The target is a DsrE family protein from Verrucomicrobiaceae. The site is a largely helical patch with adjoining loops and the edge of a strand, mixing acidic and amide side chains with hydrophobic ones. The binder is an antibody Fv. Every structure and outcome here was computed, and nothing was measured.

Target sequence: MQRSVIITRNGMGEGDPKLSLILLEKYLTSSLENDDIKDVYAFYNSGVKAPLENKNIYLLLEQVQSKGAEIYFCGTCLEFYGLAQDVNIGKIACMNDIRTVINNSRADFL

Starting design: VH: EVQLVESGGGLVQPGGSLRLSCEASEIEEQPRSMNWVRQAPGKGLEWVSIIQFIDSTKYADSVKGRFTISRDNSKNTMYLQMNSLRAEDTAVYYCARRDDNKHFAFWGQGTLVTVSS VL: QSVLTQPPSVSAAPGQKVTISCSGSSSNIGSFSVSWYQQLPGTAPKLLIYDNSKRASGIPDRFSGSKSGTSATLGITGLQTGDEADYYCGTFDVSTRRTVFGGGTKLTVL

In silico complex, binder last:
Amino acid sequence: MQRSVIITRNGMGEGDPKLSLILLEKYLTSSLENDDIKDVYAFYNSGVKAPLENKNIYLLLEQVQSKGAEIYFCGTCLEFYGLAQDVNIGKIACMNDIRTVINNSRADFL
Amino acid sequence: EVQLVESGGGLVQPGGSLRLSCEASEIEEQPRSMNWVRQAPGKGLEWVSIIQFIDSTKYADSVKGRFTISRDNSKNTMYLQMNSLRAEDTAVYYCARRDDNKHFAFWGQGTLVTVSS
Amino acid sequence: QSVLTQPPSVSAAPGQKVTISCSGSSSNIGSFSVSWYQQLPGTAPKLLIYDNSKRASGIPDRFSGSKSGTSATLGITGLQTGDEADYYCGTFDVSTRRTVFGGGTKLTVL
């Protein structure tokens, strides 16, 4: 069964925004250090801001992709935040693609 | 409000080089994507290049390999290095950027580049 | 050829209404928000409409925008001689991951 990580907010978890971004950075770093890379990483809602407004998180996602992961960014969400032109990695996905990932995988929601 | 001012335009011979600058006002140094858009005399707008917040770059096919976009965030200034210039590069060059989802909310006044013998 | 197709010119009398079309594809207008720009003679372009139908700051409500399928329309009512300008549509194209513009429409107020 395919495994996925779903990032729904600007960082990992609710609470202090700065801490949430630090935690996401640490989560991805730990994943890379332990060779624990899932099949798909999908970003929607304010989650698209995390890698597209934070250079360190973006660079970590490049490494995640280089290890064979697919990366999806919600197109509606990118349009809402005006971030589509900043996407160099991964794919711009429609909600049907995001729904399909969630329904057909073991999804970890961050 | 952000103001954008281009400079560095002028007359240059084919095969020559020119560097354009786009200086942003004293708004904080936030690394934002910045664009060059050009307009040949009597013609429409043509997107030329973007430098993204992570300093990754993209180019229109017509300029790829000849133009290089860059920036110095400490000076709030973006640059367009134009090499191997051709007559068809003659245009007014604008810098432009978004304001959140408002694309493009900010434009400079433009700087004229003329490539002629 | 421009990726987005606009009529080269339109004209109408003062006080009348005009519409300007912008035709694209599923990879651009069909997927992303359309902006409209006004360029008065000898000046830089100015944002008129963003997010398909929202007026930029200071733009009077006689300017309107809409989108249906892969086409967008700019409407101008109560035409004034000061509306003589070139008008451009613009959007993002996902297939090339670039900003694209229409060829422009010259509005003449007779």

Binder residues carry HC or LC for the heavy or light chain, numbered sequentially along each chain rather than by an antibody scheme. Residues without a prefix belong to the target. In the starting design, CDR-H2 lay against Leu52 to Tyr58 and Gln85 to Asn88, CDR-H3 reached Tyr81 and Gly82, and the light chain met Glu79 and the stretch from Ala84 to Ile92.

The first step changed HC Ser33 to Thr, HC Phe53 to Leu, HC Ile54 to Phe and HC Phe104 to Asp, and the binder was predicted to bind tighter. In CDR-H2, the aromatic ring moved along by a residue. HC Phe54 kept the isoleucine's contacts with Lys55 and Tyr58 and took over Leu52, Glu53 and Asn54, while HC Leu53 made a backbone hydrogen bond to Asp86. In CDR-H1, HC Thr33 still bonded to Asp86 and now also leaned on Gln85, as its extra methyl might allow. HC Asp104 made no lasting contact. The credit could not be divided, and all four changes entered the running best.

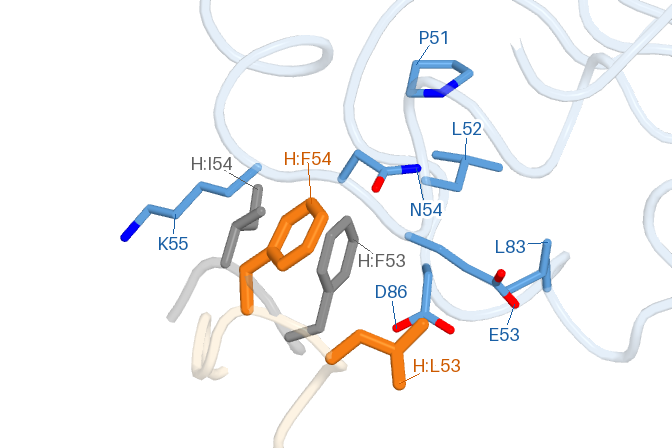
HC Phe53 to Leu and HC Ile54 to Phe near Leu52, Lys55 and Asp86, with old side chains gray, new ones orange and target residues blue. Throughout, dashed lines are the polar contacts of just the one model drawn; the text counts only contacts that most of the models share.

Following HC Ser56 to Gly, HC Lys58 to Tyr, LC Ser33 to Met and LC Arg97 to His, the modelled complex was far less stable. The binder could not be placed reliably, so only the old contacts offered clues. HC Lys58 had hydrogen-bonded to Asn88, LC Ser33 to Glu79, and LC Arg97 to the backbone of Val87 and Gly90. Disturbing these polar links together may have been too much.

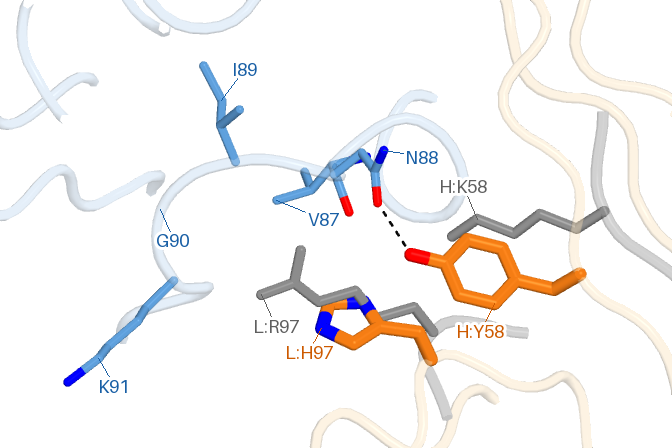
LC Arg97 to His and HC Lys58 to Tyr beside Val87, Asn88 and Gly90.

With HC Phe54 to Ile and LC Ser31 to Arg, the predicted hold on the target loosened sharply, leaving no trustworthy pose. With HC Leu53 in place, this reversion left neither CDR-H2 position with a ring to cover Leu52 to Asn54. That was a plausible cause, although a bulky arginine where LC Ser31 had only grazed Glu79 could also have contributed.

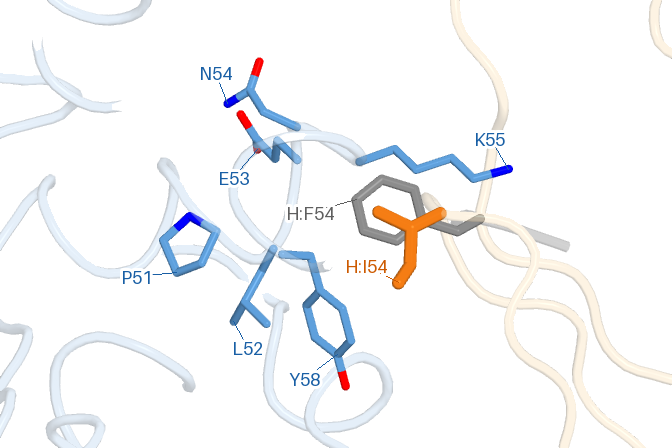
HC Phe54 to Ile facing Leu52, Asn54, Lys55 and Tyr58.

The next step applied HC Asn35 to Phe, HC Phe54 to Gly, HC Arg98 to Leu and LC Val94 to Leu, and predicted binding went down steeply. No dependable complex emerged. Glycine removed the ring altogether, and the new hydrophobic side chains could not reproduce the hydrogen bonds from HC Asn35 to Gln85 or from HC Arg98 to the Gly82 backbone. LC Val94 had rested on Ile92.

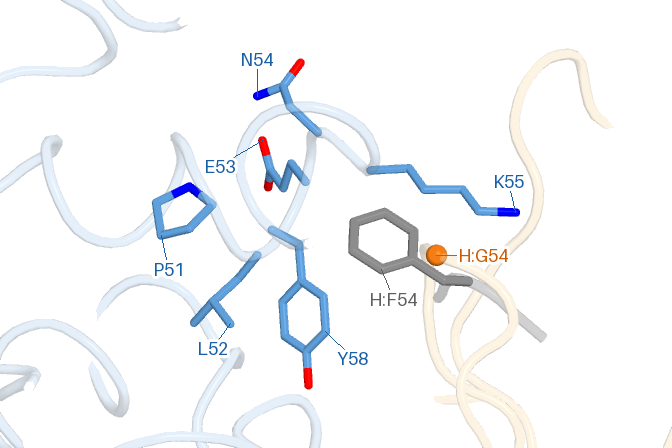
HC Phe54 to Gly opposite Leu52, Lys55 and Tyr58.

Once HC Asn35 to Ile, HC Phe54 to Trp and LC Phe32 to Tyr were made, the binder was expected to bind worse. HC Trp54 bonded to the Pro51 backbone but no longer covered Leu52 or Glu53. HC Ile35 lost the bond to Gln85, and LC Tyr32 traded Ile92 for Ala84. HC Gln52 and HC Lys58 also lost their bonds to Asn88, suggesting that the larger ring may have shifted CDR-H2.

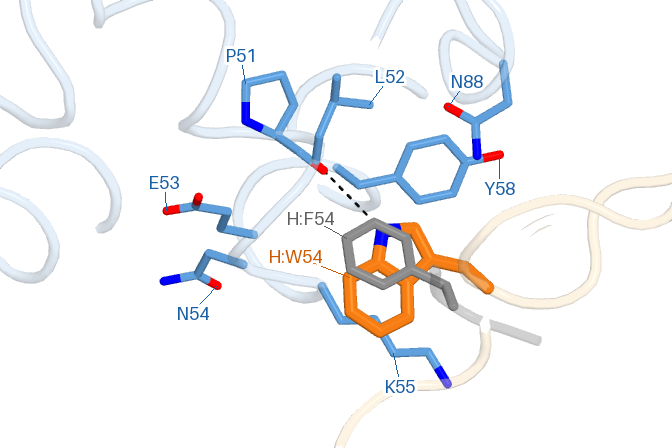
HC Phe54 to Trp among Pro51, Asn54, Lys55 and Tyr58.

After HC Thr33 to Arg, HC Asn35 to Thr, LC Ser33 to Asp and LC Thr99 to Asn, the binder was predicted to bind much more loosely, and its position became uncertain. Arginine might seem a natural partner for Asp86, but it may not have fitted where threonine sat against Gln85 and Asp86. HC Thr35 was perhaps too short to reach Gln85, and LC Asp33 put a negative charge where serine had bonded to Glu79.

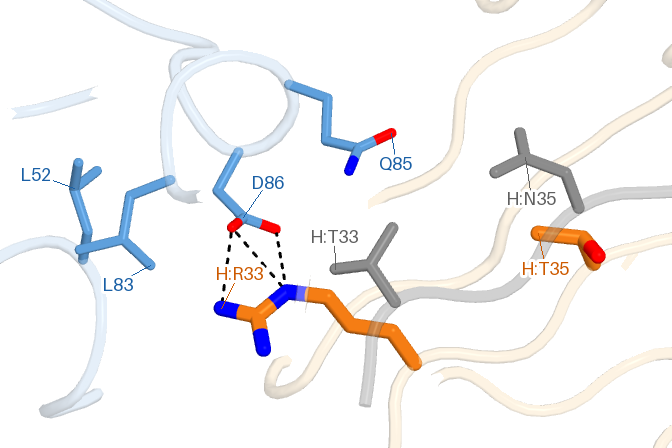
HC Thr33 to Arg and HC Asn35 to Thr next to Gln85 and Asp86.

Following HC Thr33 to Tyr and LC Arg97 to Phe, the computed complex was much less stable, with no convincing arrangement of the partners. Tyrosine keeps a hydroxyl but carries it much farther out, and may have crowded Gln85 and Asp86. In CDR-L3, phenylalanine had no donor to offer the backbone of Val87 and Gly90.

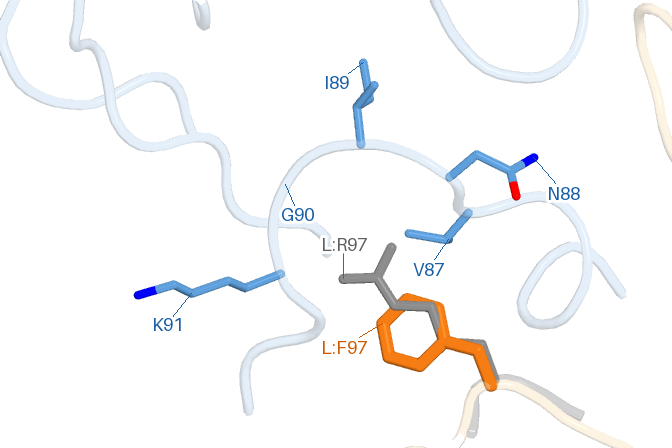
LC Arg97 to Phe alongside Val87, Asn88 and Gly90.

With HC Lys102 to Asn and LC Phe32 to Met, the predicted hold tightened. HC Lys102 had merely brushed Phe80, and the asparagine found no steady partner. LC Met32 stayed against Glu79 but gave up Ile92, while HC His103 in CDR-H3 gained contact with Phe80. These small shifts did not clearly explain the gain. Both changes joined the running best.

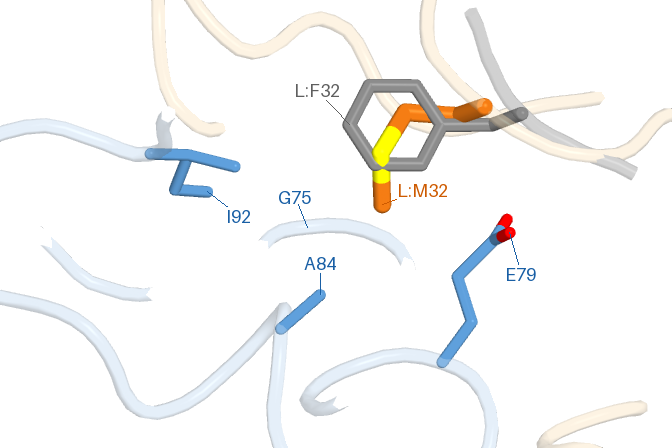
LC Phe32 to Met near Glu79, Ala84 and Ile92.

When HC Asn35 to His, HC His103 to Arg, LC Met32 to Arg and LC Val94 to Leu were applied, expected binding fell a long way. No reliable pose remained. HC His103 had lain along Glu79, Phe80 and Tyr81 and bonded to the Glu79 backbone. Arginines near Glu79 looked complementary in charge, but they may have fitted poorly, and the HC Asn35 link to Gln85 was disturbed as well.

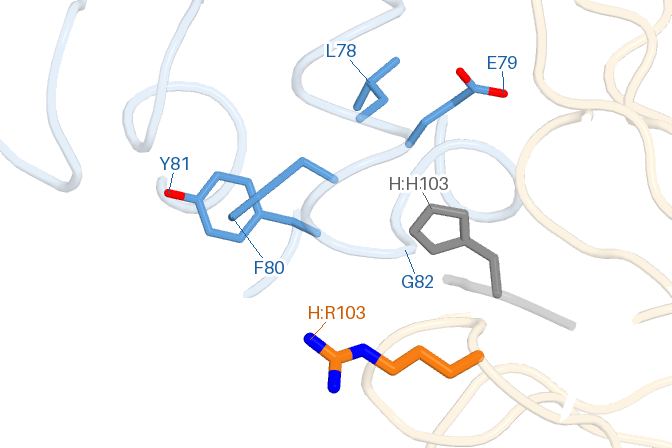
HC His103 to Arg, overlaid on the earlier design's pose, by Glu79, Phe80 and Tyr81.

The step that made HC Asn35 to Ser, HC Leu53 to Gln, LC Phe92 to Glu and LC Val94 to Thr gave a binder predicted to bind far worse, with no credible placement. LC Phe92 had covered Ala84, Gln85 and Ile92, with LC Val94 also on Ile92. Making both polar probably spoiled a hydrophobic contact, though the changes facing Gln85 and Asp86 from the heavy chain could have mattered too.

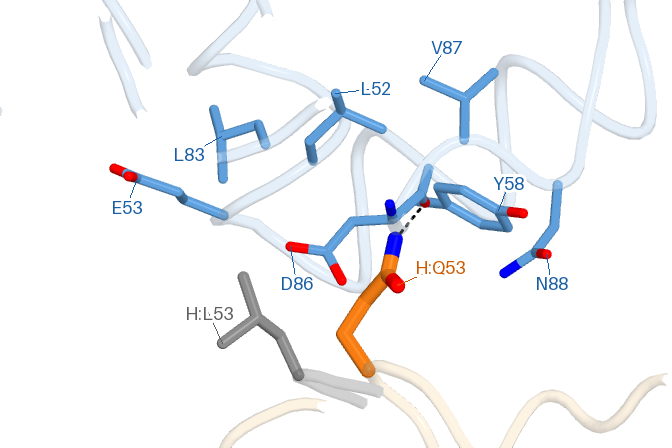
HC Leu53 to Gln near Leu52, Asp86 and Asn88.

After HC Phe54 to His, HC Asp55 to Gly, HC Lys58 to Leu and HC His103 to Ala, the modelled binder bound more loosely. The smaller, more polar HC His54 kept Leu52 and Tyr58 and bonded to the Asp86 backbone, but let go of Glu53 to Lys55. HC Leu58 touched Asn88 without bonding to it, and HC Ala103 left Glu79 to Tyr81 behind. The new hydrogen bond apparently did not repay those losses.

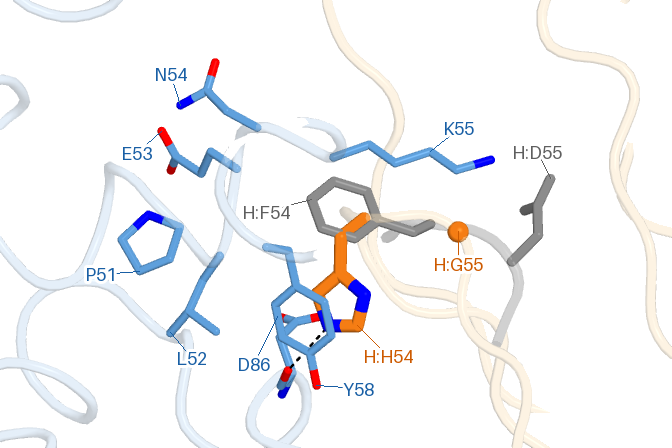
HC Phe54 to His and HC Asp55 to Gly with Leu52, Tyr58 and Asp86.

Following HC Leu53 to Asp, HC Asn102 to Val and LC Ser33 to Glu, the predicted complex was far less stable and could not be modelled with confidence. HC Leu53 had sat against Asp86 and LC Ser33 against Glu79, so each new carboxylate would have faced another. Charge repulsion was the simplest reading.

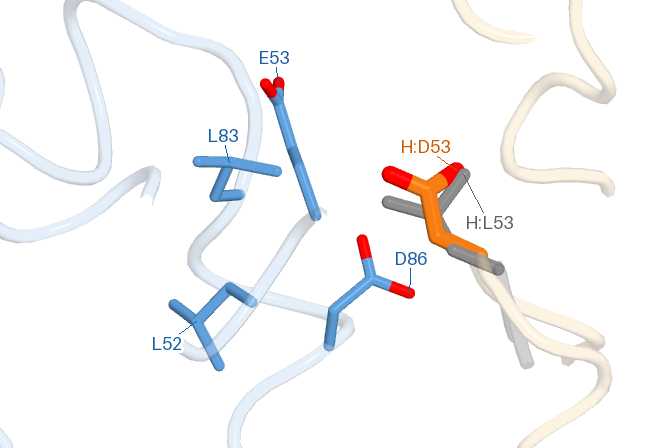
HC Leu53 to Asp, overlaid on the earlier design's pose, beside Glu53 and Asp86.

With HC Lys58 to His, HC Asn102 to Gly, LC Phe92 to Ile and LC Val94 to Pro, the computed hold loosened. HC His58 lost touch with Asn88, and the bonds from HC Gln52 to Asn88 and from HC Leu53 to Asp86 also went. LC Pro94 stayed on Ile92, but LC Ile92 reached only Ala84 and Gln85. Both shorter reach and weaker polar anchoring may have counted.

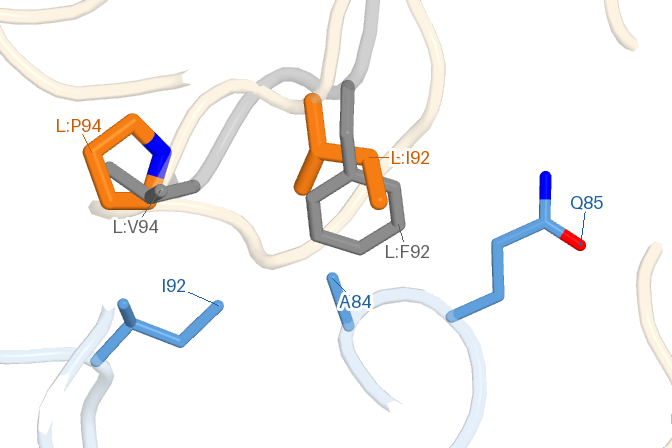
LC Phe92 to Ile and LC Val94 to Pro against Ala84, Gln85 and Ile92.

When HC Leu53 to Ala, HC His103 to Thr and LC Arg97 to Phe were applied, predicted binding went down. HC Ala53 kept the backbone bond to Asp86 but lost the packing, and HC Thr103 left the surface. LC Phe97 lay on Val87 and Asn88 without arginine's bonds to the Asn88 and Gly90 backbone. Because a pose survived with this phenylalanine, HC Tyr33 became the stronger suspect in the earlier step that paired them.

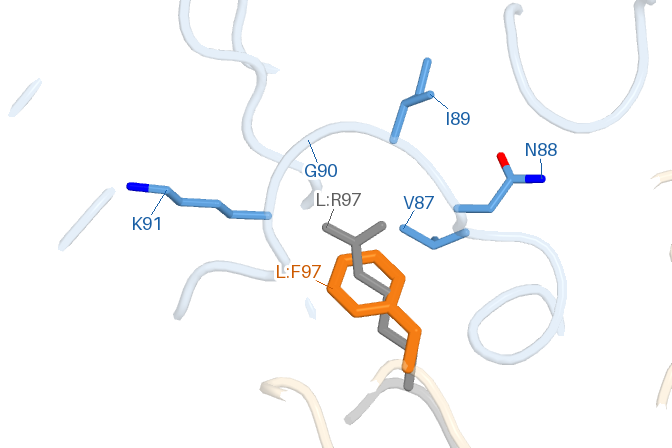
LC Arg97 to Phe over Val87, Asn88 and Gly90.

With HC Gln30 to Glu, HC Asn101 to Thr and LC Arg97 to Lys made, the binder was expected to bind better. LC Lys97 kept the backbone bonds to Asn88 and Gly90 and the packing on Val87, so an amine could evidently do that job. Neither heavy chain position touched the target steadily before or after, though HC Asn102 settled onto Gly82 as HC His103 left Phe80. The contacts did not reveal the source of the gain. All three changes went into the running best.

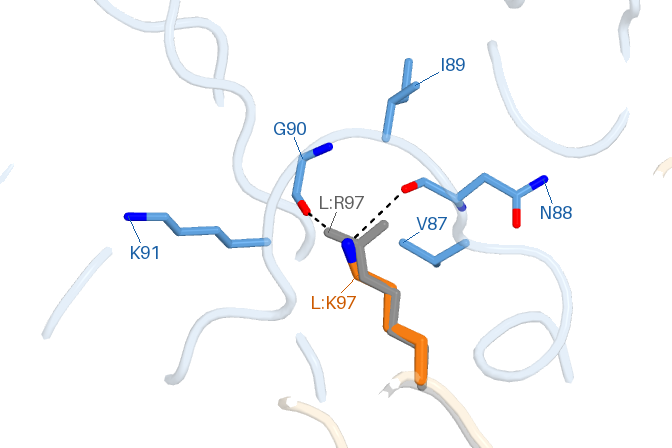
LC Arg97 to Lys at Val87, Asn88 and Gly90.

After HC Ser56 to Asn, HC Asp104 to Gly and LC Ser33 to Arg, the binder was predicted to bind about as before. LC Arg33 kept the backbone bond to Glu79 and formed a salt bridge with it, while HC Asn102 lost its packing on Gly82. The other changed positions were marginal to the interface. An exposed salt bridge often gains little over a hydrogen bond, which may have been the case here. The running best stood.

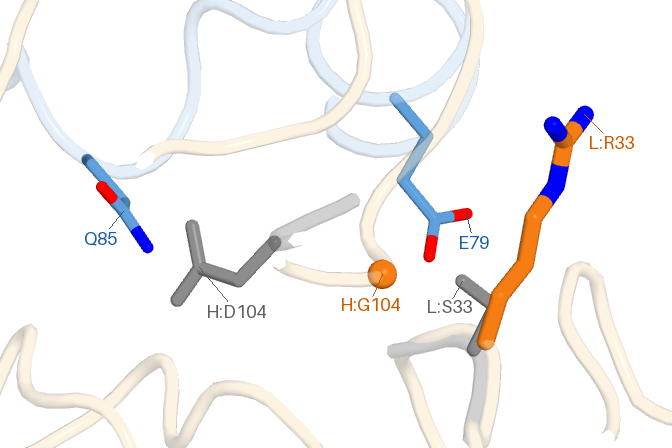
LC Ser33 to Arg and HC Asp104 to Gly with Glu79 and Gln85.

Following HC Ser56 to Gly, HC Thr101 to His, HC Asn102 to Ser and LC Lys97 to Leu, the modelled complex was about equally stable. HC Ser102 lost the asparagine's bonds to the Glu79 and Gly82 backbone, and HC Arg98 lost its bond to Gly82. LC Leu97 gave up its hydrogen bonds but packed on Ile92 as well as Val87, perhaps in compensation. These changes were not kept.

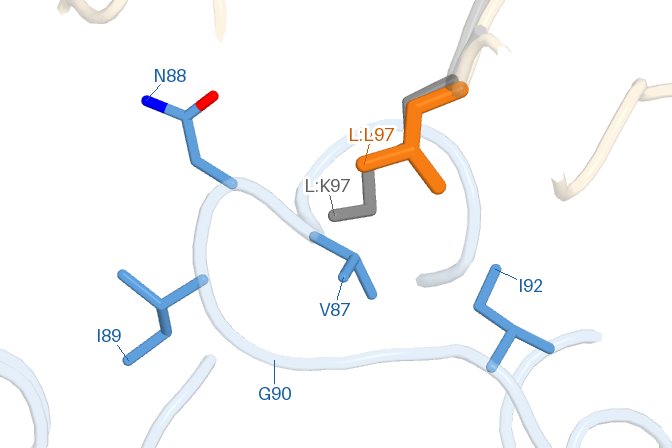
LC Lys97 to Leu near Val87, Gly90 and Ile92.

The best design overall combined the three retained steps, including the one that introduced LC Lys97. It had a confidently modelled interface and was predicted to bind far better than the start.

Final design: VH: EVQLVESGGGLVQPGGSLRLSCEASEIEEEPRTMNWVRQAPGKGLEWVSIIQLFDSTKYADSVKGRFTISRDNSKNTMYLQMNSLRAEDTAVYYCARRDDTNHDAFWGQGTLVTVSS VL: QSVLTQPPSVSAAPGQKVTISCSGSSSNIGSMSVSWYQQLPGTAPKLLIYDNSKRASGIPDRFSGSKSGTSATLGITGLQTGDEADYYCGTFDVSTKRTVFGGGTKLTVL

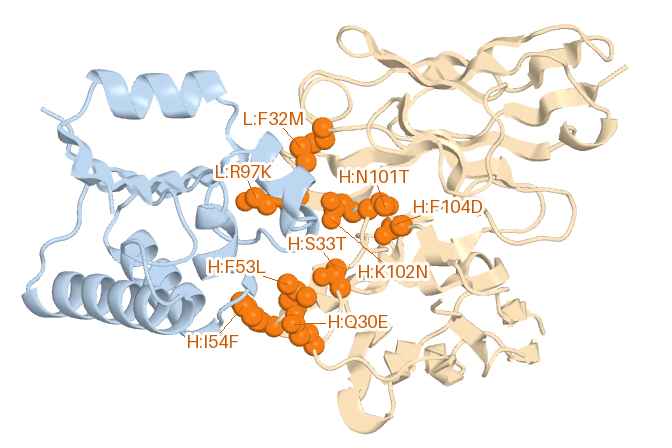
The whole final complex, with the target pale blue, the binder pale orange and side chains that differ from the start as orange spheres.

Because changes always came in groups, the lessons for single positions remained inferences. The predictions favored a polar center around Gln85, Asp86 and Asn88, served by a small hydroxyl residue at HC Thr33, amides at HC Asn35 and HC Gln52, and a long donor at HC Lys58. Hydrophobic contacts flanked it, with HC Phe54 spread over Leu52 to Tyr58, HC Leu53 against Asp86, and LC Phe92 and LC Val94 on Ile92. Exposed target backbone was met by donors at HC Arg98, HC Asn102 and LC Lys97, although those bonds could be lost without a clear predicted cost when leucine added packing. Opposite Glu79, LC Met32 was favored, and LC position 33 accepted serine or arginine.

The predictions disfavored designs with acids facing Glu79 or Asp86, bulky residues at HC position 33, or polar residues at LC positions 92 and 94 together. Every step that replaced HC Asn35, HC Phe54, HC Lys58 or HC His103 was also predicted to weaken binding, so the predictions favored leaving those side chains in place.